# Mutating a nanobody against a Tessaracoccus DUF2218 protein

The starting design is a nanobody (VHH) that sits against the helices and loops of a DUF2218 domain-containing protein from Tessaracoccus. All structures and binding effects described here come from computation, with no laboratory measurement.

Target sequence: MNLGDPNSLSSVASVTTERPGRYGKQLVSHMSRRWGGDWSADTESGWIQLGETGRAEITAETDTLVMQVFAPDAETITRLEGAVGRHLVRFGAKDELTVAWTRDDDIPGTQQRWDDPEPEHDREHRPGGPSVS

Starting nanobody, numbered sequentially rather than by an antibody scheme: QVQLQESGGGLVQPGGSLRLSCAASGLTLTNVIMSWYRQAPGKERELVATTIVDFGLSQYADSVKGRFTISRDNAKNTVSLQMNSLKPEDTAVYYCNLERFIDLDSIEYWGQGTQVTVSS

A model of the two together, with the target as the first chain:
Amino acid sequence: MNLGDPNSLSSVASVTTERPGRYGKQLVSHMSRRWGGDWSADTESGWIQLGETGRAEITAETDTLVMQVFAPDAETITRLEGAVGRHLVRFGAKDELTVAWTRDDDIPGTQQRWDDPEPEHDREHRPGGPSVS
Amino acid sequence: QVQLQESGGGLVQPGGSLRLSCAASGLTLTNVIMSWYRQAPGKERELVATTIVDFGLSQYADSVKGRFTISRDNAKNTVSLQMNSLKPEDTAVYYCNLERFIDLDSIEYWGQGTQVTVSS
Repeated sequence: MNLGDPNSLSSVASVTTERPGRYGKQLVSHMSRRWGGDWSADTESGWIQLGETGRAEITAETDTLVMQVFAPDAETITRLEGAVGRHLVRFGAKDELTVAWTRDDDIPGTQQRWDDPEPEHDREHRPGGPSVS
Repeated sequence: QVQLQESGGGLVQPGGSLRLSCAASGLTLTNVIMSWYRQAPGKERELVATTIVDFGLSQYADSVKGRFTISRDNAKNTVSLQMNSLKPEDTAVYYCNLERFIDLDSIEYWGQGTQVTVSS
């Protein structure tokens, strides 16, 4: 679903998964808890208020979770891609989810992957495997 | 063990400023939403400000917009709330809240609170 305000930028990602409804519901439920959002089981879709000016719309389709973000400027749209995408790939690490965003302007969208390193405070991943109990 | 510790509260005159800090120990501030709540005597606890820490996406209660700013201090594993133009109705105990997302779920942590009193 591509819905855009004439005065805003948008970006869309389609994420292949066997559990789009499960991921969509959890993503919306956790990210909207503070100020705004809702998930409808009847339509398997929802929305999230993100910051003062941003919005995400999340829709579960057959084998695909569709995520679209809207913002008034390029810096904000990039932050929304990151926030929504990073949270999804963390929720979906066991399913090895990846997110690639396509913008409605000529600027390339970002990507988030289940195996992305943690932000700067993390130590290097151990090669060779998980540990432990 | 994860602990959140608020600091920076105190007594201030109307129109003054305070900066609250929430220091986290036992985890790094990644994949978290941090929020400030407040509770005045006899009232329900209310959300004041929240931020998606890694991305600086912040939202504020209408009653504090333009006066309060939430921000991250990367070097100190802390999130701060700058409170300007304080009013008597801002008097409350302020609590830091952290929600960390894990594997289709989340864990929530609370600080013990710091008192802010705005009085003539």

Nanobody I33, S35, L47, T50, N97, E99 and E108 surround target R34. In CDR2, I52, F55 and L57 lie along the target helix spanning R79 to R86. In CDR3, F101 packs against target H30, M31, H87 and F91, while CDR1 reaches target E118, P119 and H121.

Each trial mutates the nanobody and is compared with the parent sequence, the best design so far, which carries forward unless replaced.

## Trial 1: F55→M

F55→M is predicted to impair binding. Methionine keeps this CDR2 position against target G82, A83 and R86, but D54 loses its salt bridge to target R86 and L57 leaves target R79. A rigid ring may brace the loop better than a flexible chain.

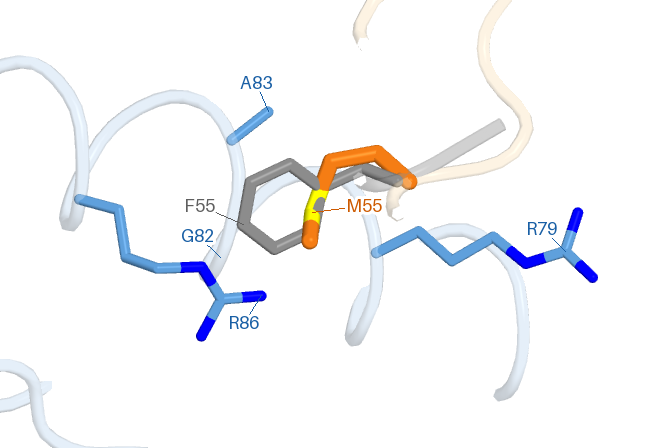
F55→M beside target R79, G82, A83 and R86, with the old side chain gray, the new one orange and target residues blue. In every panel, a dashed line is a polar contact in that particular model; the discussion ignores those that don't recur across predictions.

## Trial 2: T30→S and D103→P

T30→S with D103→P is superior by the score and becomes the parent sequence. In CDR1, S30 still packs on target P119. In CDR3, P103 gives up aspartate's contact with target K94 and only grazes R90, F91 and A93. These contacts do not explain the gain, although proline may stiffen the loop.

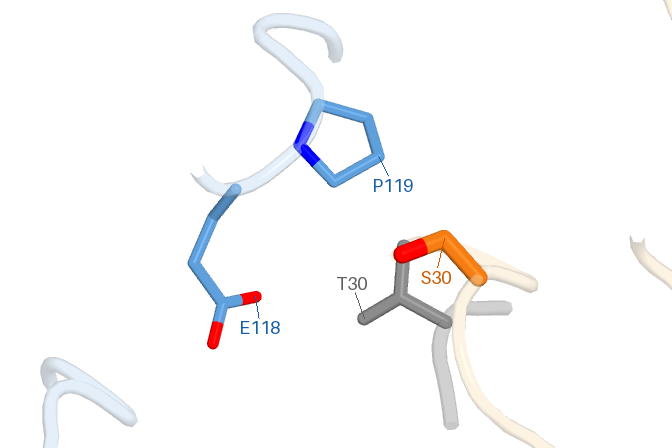
T30→S near target E118 and P119.

## Trial 3: G26→W, T28→G, R100→T and L104→N

Together, G26→W, T28→G, R100→T and L104→N leave predicted binding about unchanged. W26 and G28 only brush the target's tail, and position 100 has no stable contact before or after. N104 preserves the parent's hydrogen bonds to target Q26 and F91, which use the nanobody backbone and so need no particular side chain.

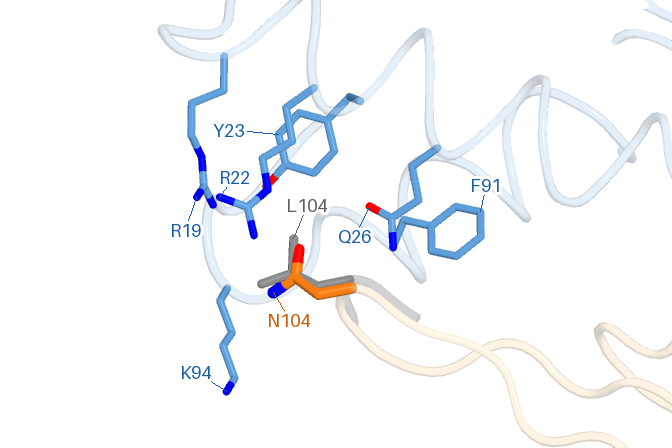
L104→N near target R22, Y23, Q26 and F91.

## Trial 4: G26→A

G26→A is level with the parent sequence by the score. Neither residue makes lasting contact with the target, so the added CDR1 methyl group probably has nothing to act on.

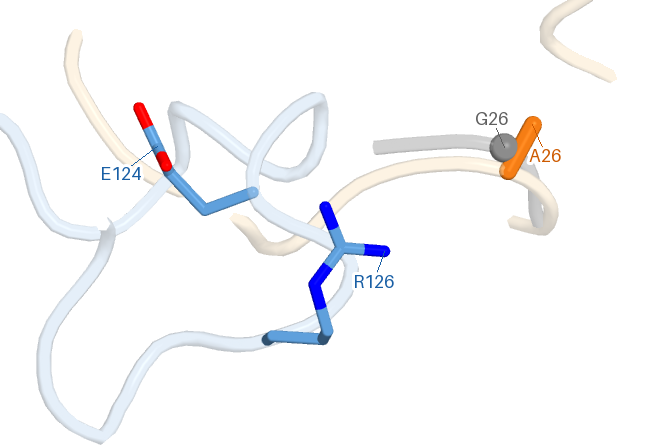
G26→A with target E124 and R126.

## Trial 5: S30→K, I33→Y, S58→Y and I102→W

The combination of S30→K, I33→Y, S58→Y and I102→W is predicted to impair binding. Y33 keeps target R34 and adds W35 and a hydrogen bond to H87, but K30 leaves target P119, and the other two rings find little to touch. The nanobody shifts, breaking the bonds from D54 to target R86 and from E99 to target H30. The added bulk may not fit the original pose.

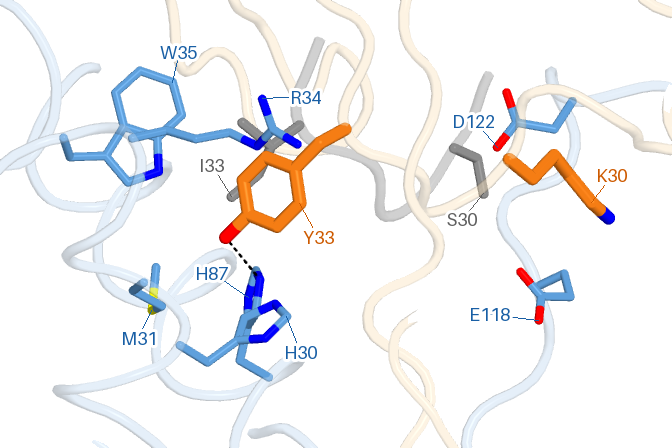
I33→Y and S30→K with target R34, W35, H87 and E118.

## Trial 6: L57→P and S58→G

L57→P with S58→G is far inferior by the score. Leucine's packing on target R79 and L80 disappears, neither new residue holds the target, and the pose moves. Adjacent proline and glycine may distort CDR2 as well as removing a hydrophobic contact.

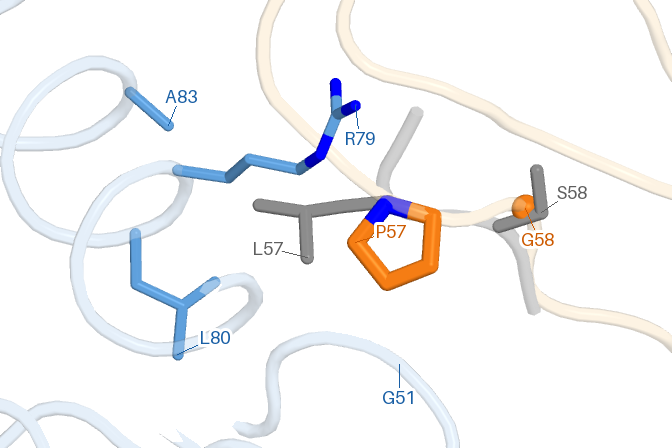
L57→P and S58→G with target G51, R79, L80 and A83.

## Trial 7: L57→I and R100→P

Pairing L57→I with R100→P is predicted to impair binding. I57 keeps target R79 and L80 and adds W35 and L50. However, the pose shifts, and E99 loses its hydrogen bond to target H30 and its packing on R34. P100 makes no stable contact itself but may strain the backbone beside E99.

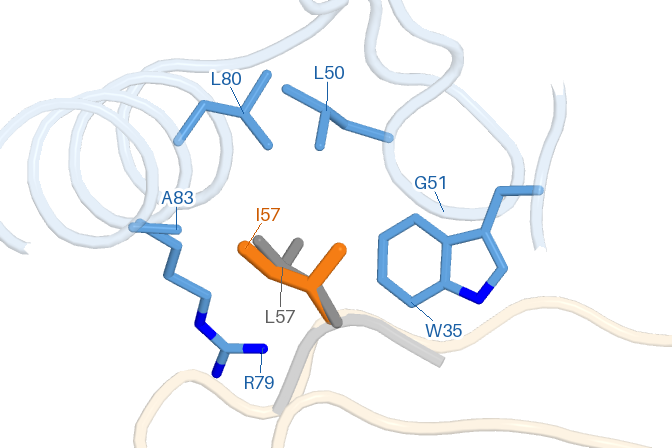
L57→I among target W35, L50, R79 and L80.

## Trial 8: L27→E and L104→H

L27→E with L104→H has little predicted effect on binding. E27 gains a contact with target V132, and H104 packs on target Y23 while keeping both backbone hydrogen bonds. These peripheral additions appear to contribute little.

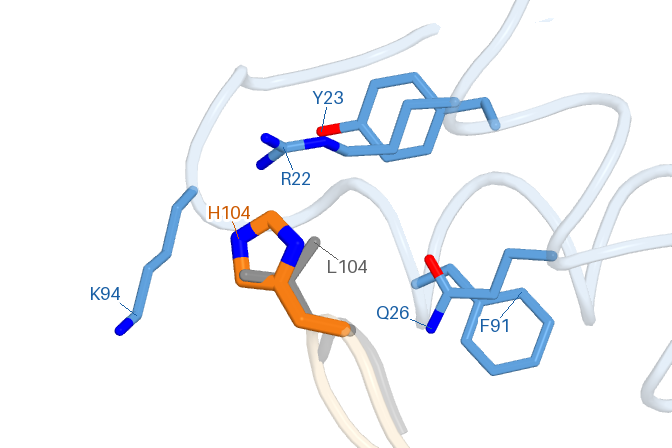
L104→H near target Y23, Q26 and F91.

## Trial 9: T28→K, I52→F, Q59→T and L104→T

T28→K, I52→F, Q59→T and L104→T together roughly match the parent sequence by the score. K28 remains marginal, while F52 extends from target A83 to W35, R86 and H87. In a shifted pose, T59 loses target G51, D54 loses its salt bridge, and T104 bonds to the backbone of target R90 in place of Q26 and F91. Gains and losses may cancel.

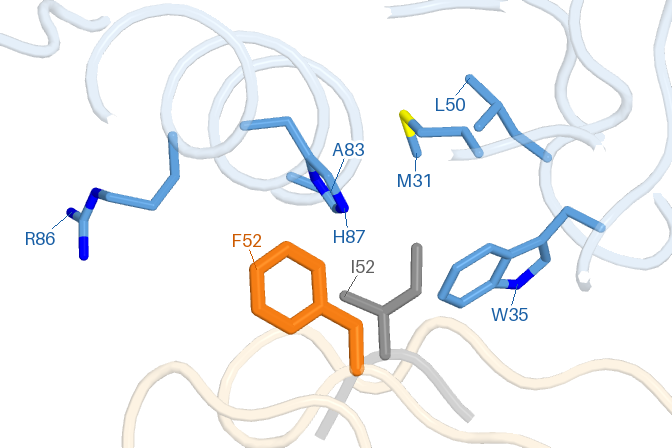
I52→F among target W35, A83, R86 and H87.

## Trial 10: I52→L, R100→K, P103→D and L104→G

The set I52→L, R100→K, P103→D and L104→G is inferior by the score. L52 trades target A83 for W35, K100 stays clear of the target, and D103 only skims target R90. G104 keeps the bond to target Q26 but loses that to F91. Removing proline while adding glycine may leave CDR3 too flexible.

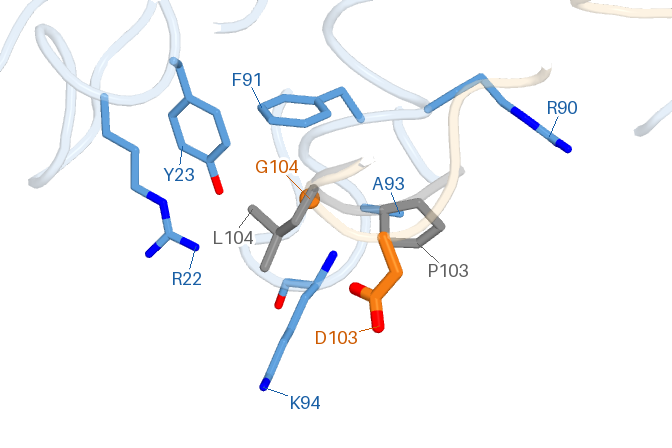
L104→G and P103→D near target R90, F91, A93 and K94.

## Trial 11: Q59→E and L104→Y

Q59→E with L104→Y is predicted to impair binding. Y104 keeps its backbone bonds and adds packing on target R22 and Y23. E59 retains target W35 but loses G51, and neighboring Y60 loses a backbone hydrogen bond to target E52. A negative charge may be poorly suited to a site near that glutamate.

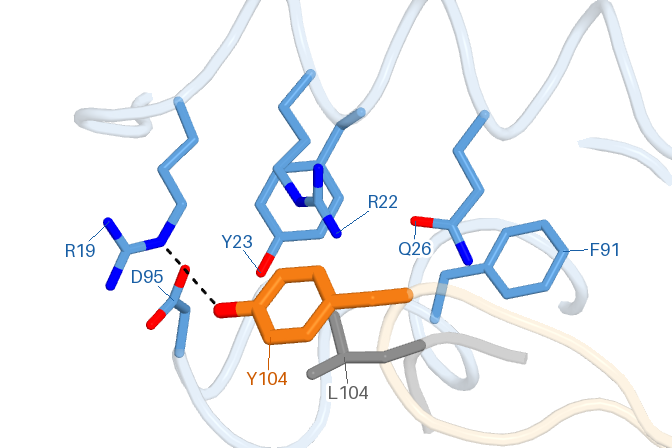
L104→Y near target R22, Y23, Q26 and F91.

## Trial 12: N31→R and L104→I

N31→R with L104→I is predicted to impair binding severely. Asparagine lies lightly against the target here, whereas R31 forms a salt bridge with target E118 but comes close to R86 and R90, where repulsion is likely. I104 loses the backbone bond to target F91, and the bonds from D54 to target R86 and from E99 to target H30 also break.

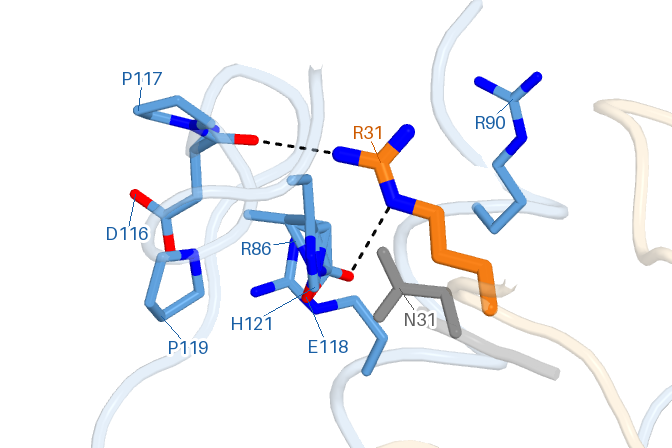
N31→R among target R86, R90 and E118.

## Trial 13: S30→H, F55→L, P103→F and E108→L

Combining S30→H, F55→L, P103→F and E108→L gives a design that is inferior by the score. H30 keeps target P119 and F103 reaches target K94, but the pose shifts. L55 gains a backbone bond to target R79 yet packs only on A83, and L108 cannot form glutamate's salt bridge to target R33. Reduced helix coverage and the lost charge pair are both plausible causes.

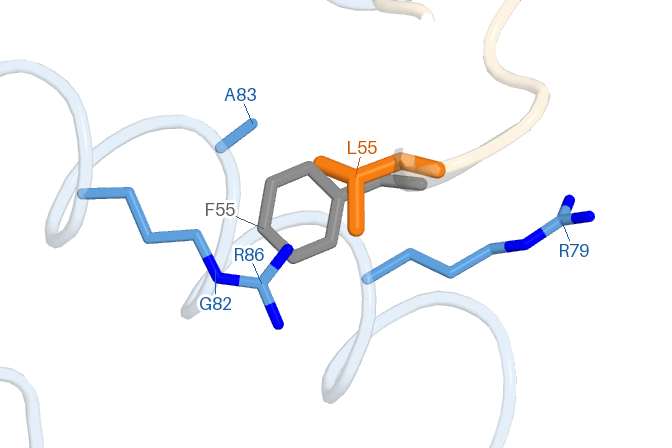
F55→L beside target R79, G82, A83 and R86.

## Trial 14: G26→K, L57→Y, Q59→L and S106→W

G26→K, L57→Y, Q59→L and S106→W together are far inferior by the score. The complex cannot be modelled reliably, so the new contacts are unknown. In the parent sequence, L57, Q59 and S106 all touch the target, and large rings at 57 and 106 may crowd the interface.

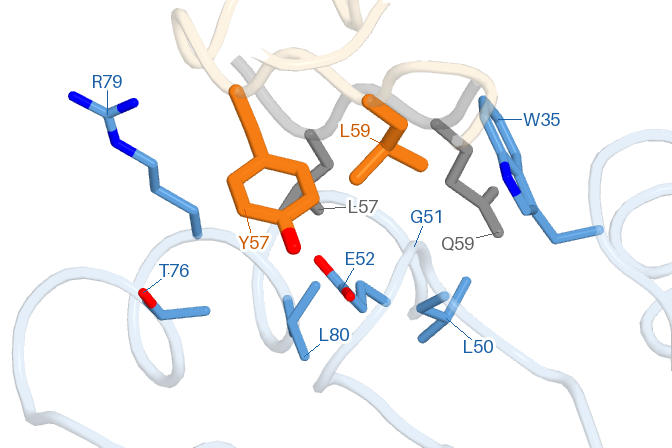
L57→Y and Q59→L with target W35, G51, R79 and L80.

## Trial 15: E99→D

E99→D leaves predicted binding essentially the same. The shorter CDR3 side chain still forms a hydrogen bond with target H30 and salt bridges with R33 and R34. The carboxylate appears to matter more than its reach.

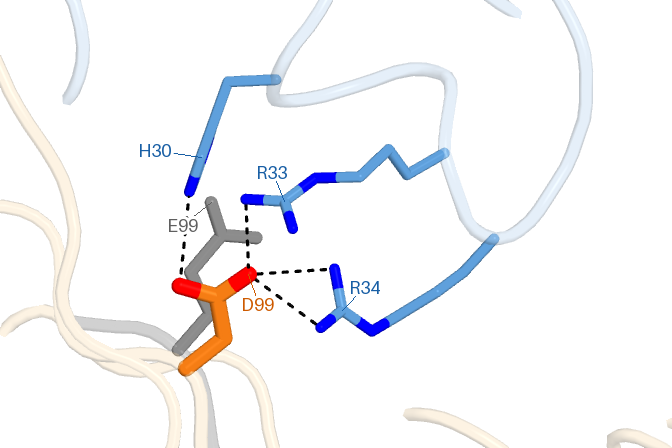
E99→D beside target H30, R33 and R34.

## Trial 16: S58→T

S58→T is predicted to improve binding and becomes the parent sequence. Serine only grazes target G51 and E52, whereas T58 forms a hydrogen bond with E52, backbone to backbone. T50 also gains a hydrogen bond to target W35, and the G56 backbone gains one to target R79. Threonine's branched side chain may favor a CDR2 conformation that presents these groups.

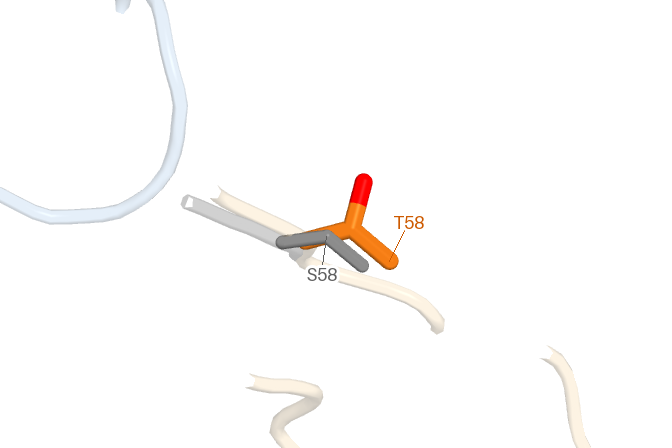
S58→T, with no target residue close enough to be drawn.

## Trial 17: L57→I, I102→V, L104→G and S106→A

L57→I, I102→V, L104→G and S106→A are jointly superior by the score and are carried forward. I57 retains target R79 and L80, and V102 remains marginal. G104 gives up target R22, Y23 and Q26 but keeps the backbone bond to F91, while A106 packs on target H30 in place of a hydrogen bond. P103 gains target A93 and E108 a salt bridge to target R33, although the new backbone bonds of G56 and T58 disappear.

Smaller side chains may let CDR3 settle, but no mutation is isolated. L57→I and L104→G each appeared in an inferior design earlier, so their companions evidently matter.

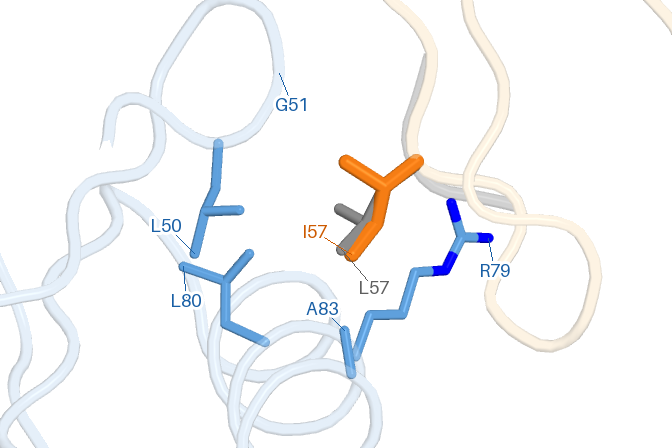
L57→I near target L50, R79, L80 and A83.

## The final design

The best design comes from trial 17 and carries T30→S, L57→I, S58→T, I102→V, D103→P, L104→G and S106→A. It is far superior to the start by the score, and its interface is predicted with confidence.

Final sequence: QVQLQESGGGLVQPGGSLRLSCAASGLTLSNVIMSWYRQAPGKERELVATTIVDFGITQYADSVKGRFTISRDNAKNTVSLQMNSLKPEDTAVYYCNLERFVPGDAIEYWGQGTQVTVSS

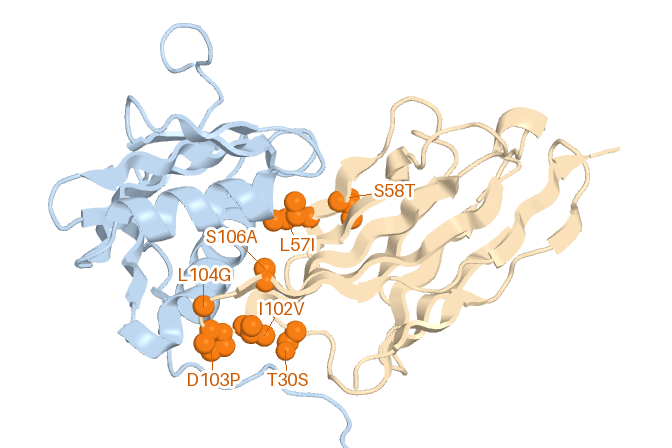
The whole final complex, with the target pale blue, the nanobody pale orange and side chains that differ from the start as orange spheres.

## What the target wants from a binder

The predictions favor enclosing target R34 with packing from nanobody I33, L47 and T50, hydrogen bonds from S35 and N97, and either acidic residue at 99. That acid also engages target H30 and R33, with E108 supplying a second salt bridge to R33.

Along the target's R79 to R86 helix, they favor hydrophobic CDR2 residues: isoleucine at 52, phenylalanine at 55, and leucine or isoleucine at 57. Beside these, T58 is preferred to serine, Q59 meets target W35 and G51, and K65 pairs with target E52. In CDR3, F101 covers target H30, M31 and H87, followed by compact residues, including P103 and a backbone at 104 that bonds to target F91.

The predictions disfavor methionine at 55. With less certainty, because the mutations came in groups, they also disfavor positive charge at 31, negative charge at 59, proline at 57 or 100, and several bulky additions at once. Extra peripheral contacts bring little predicted benefit.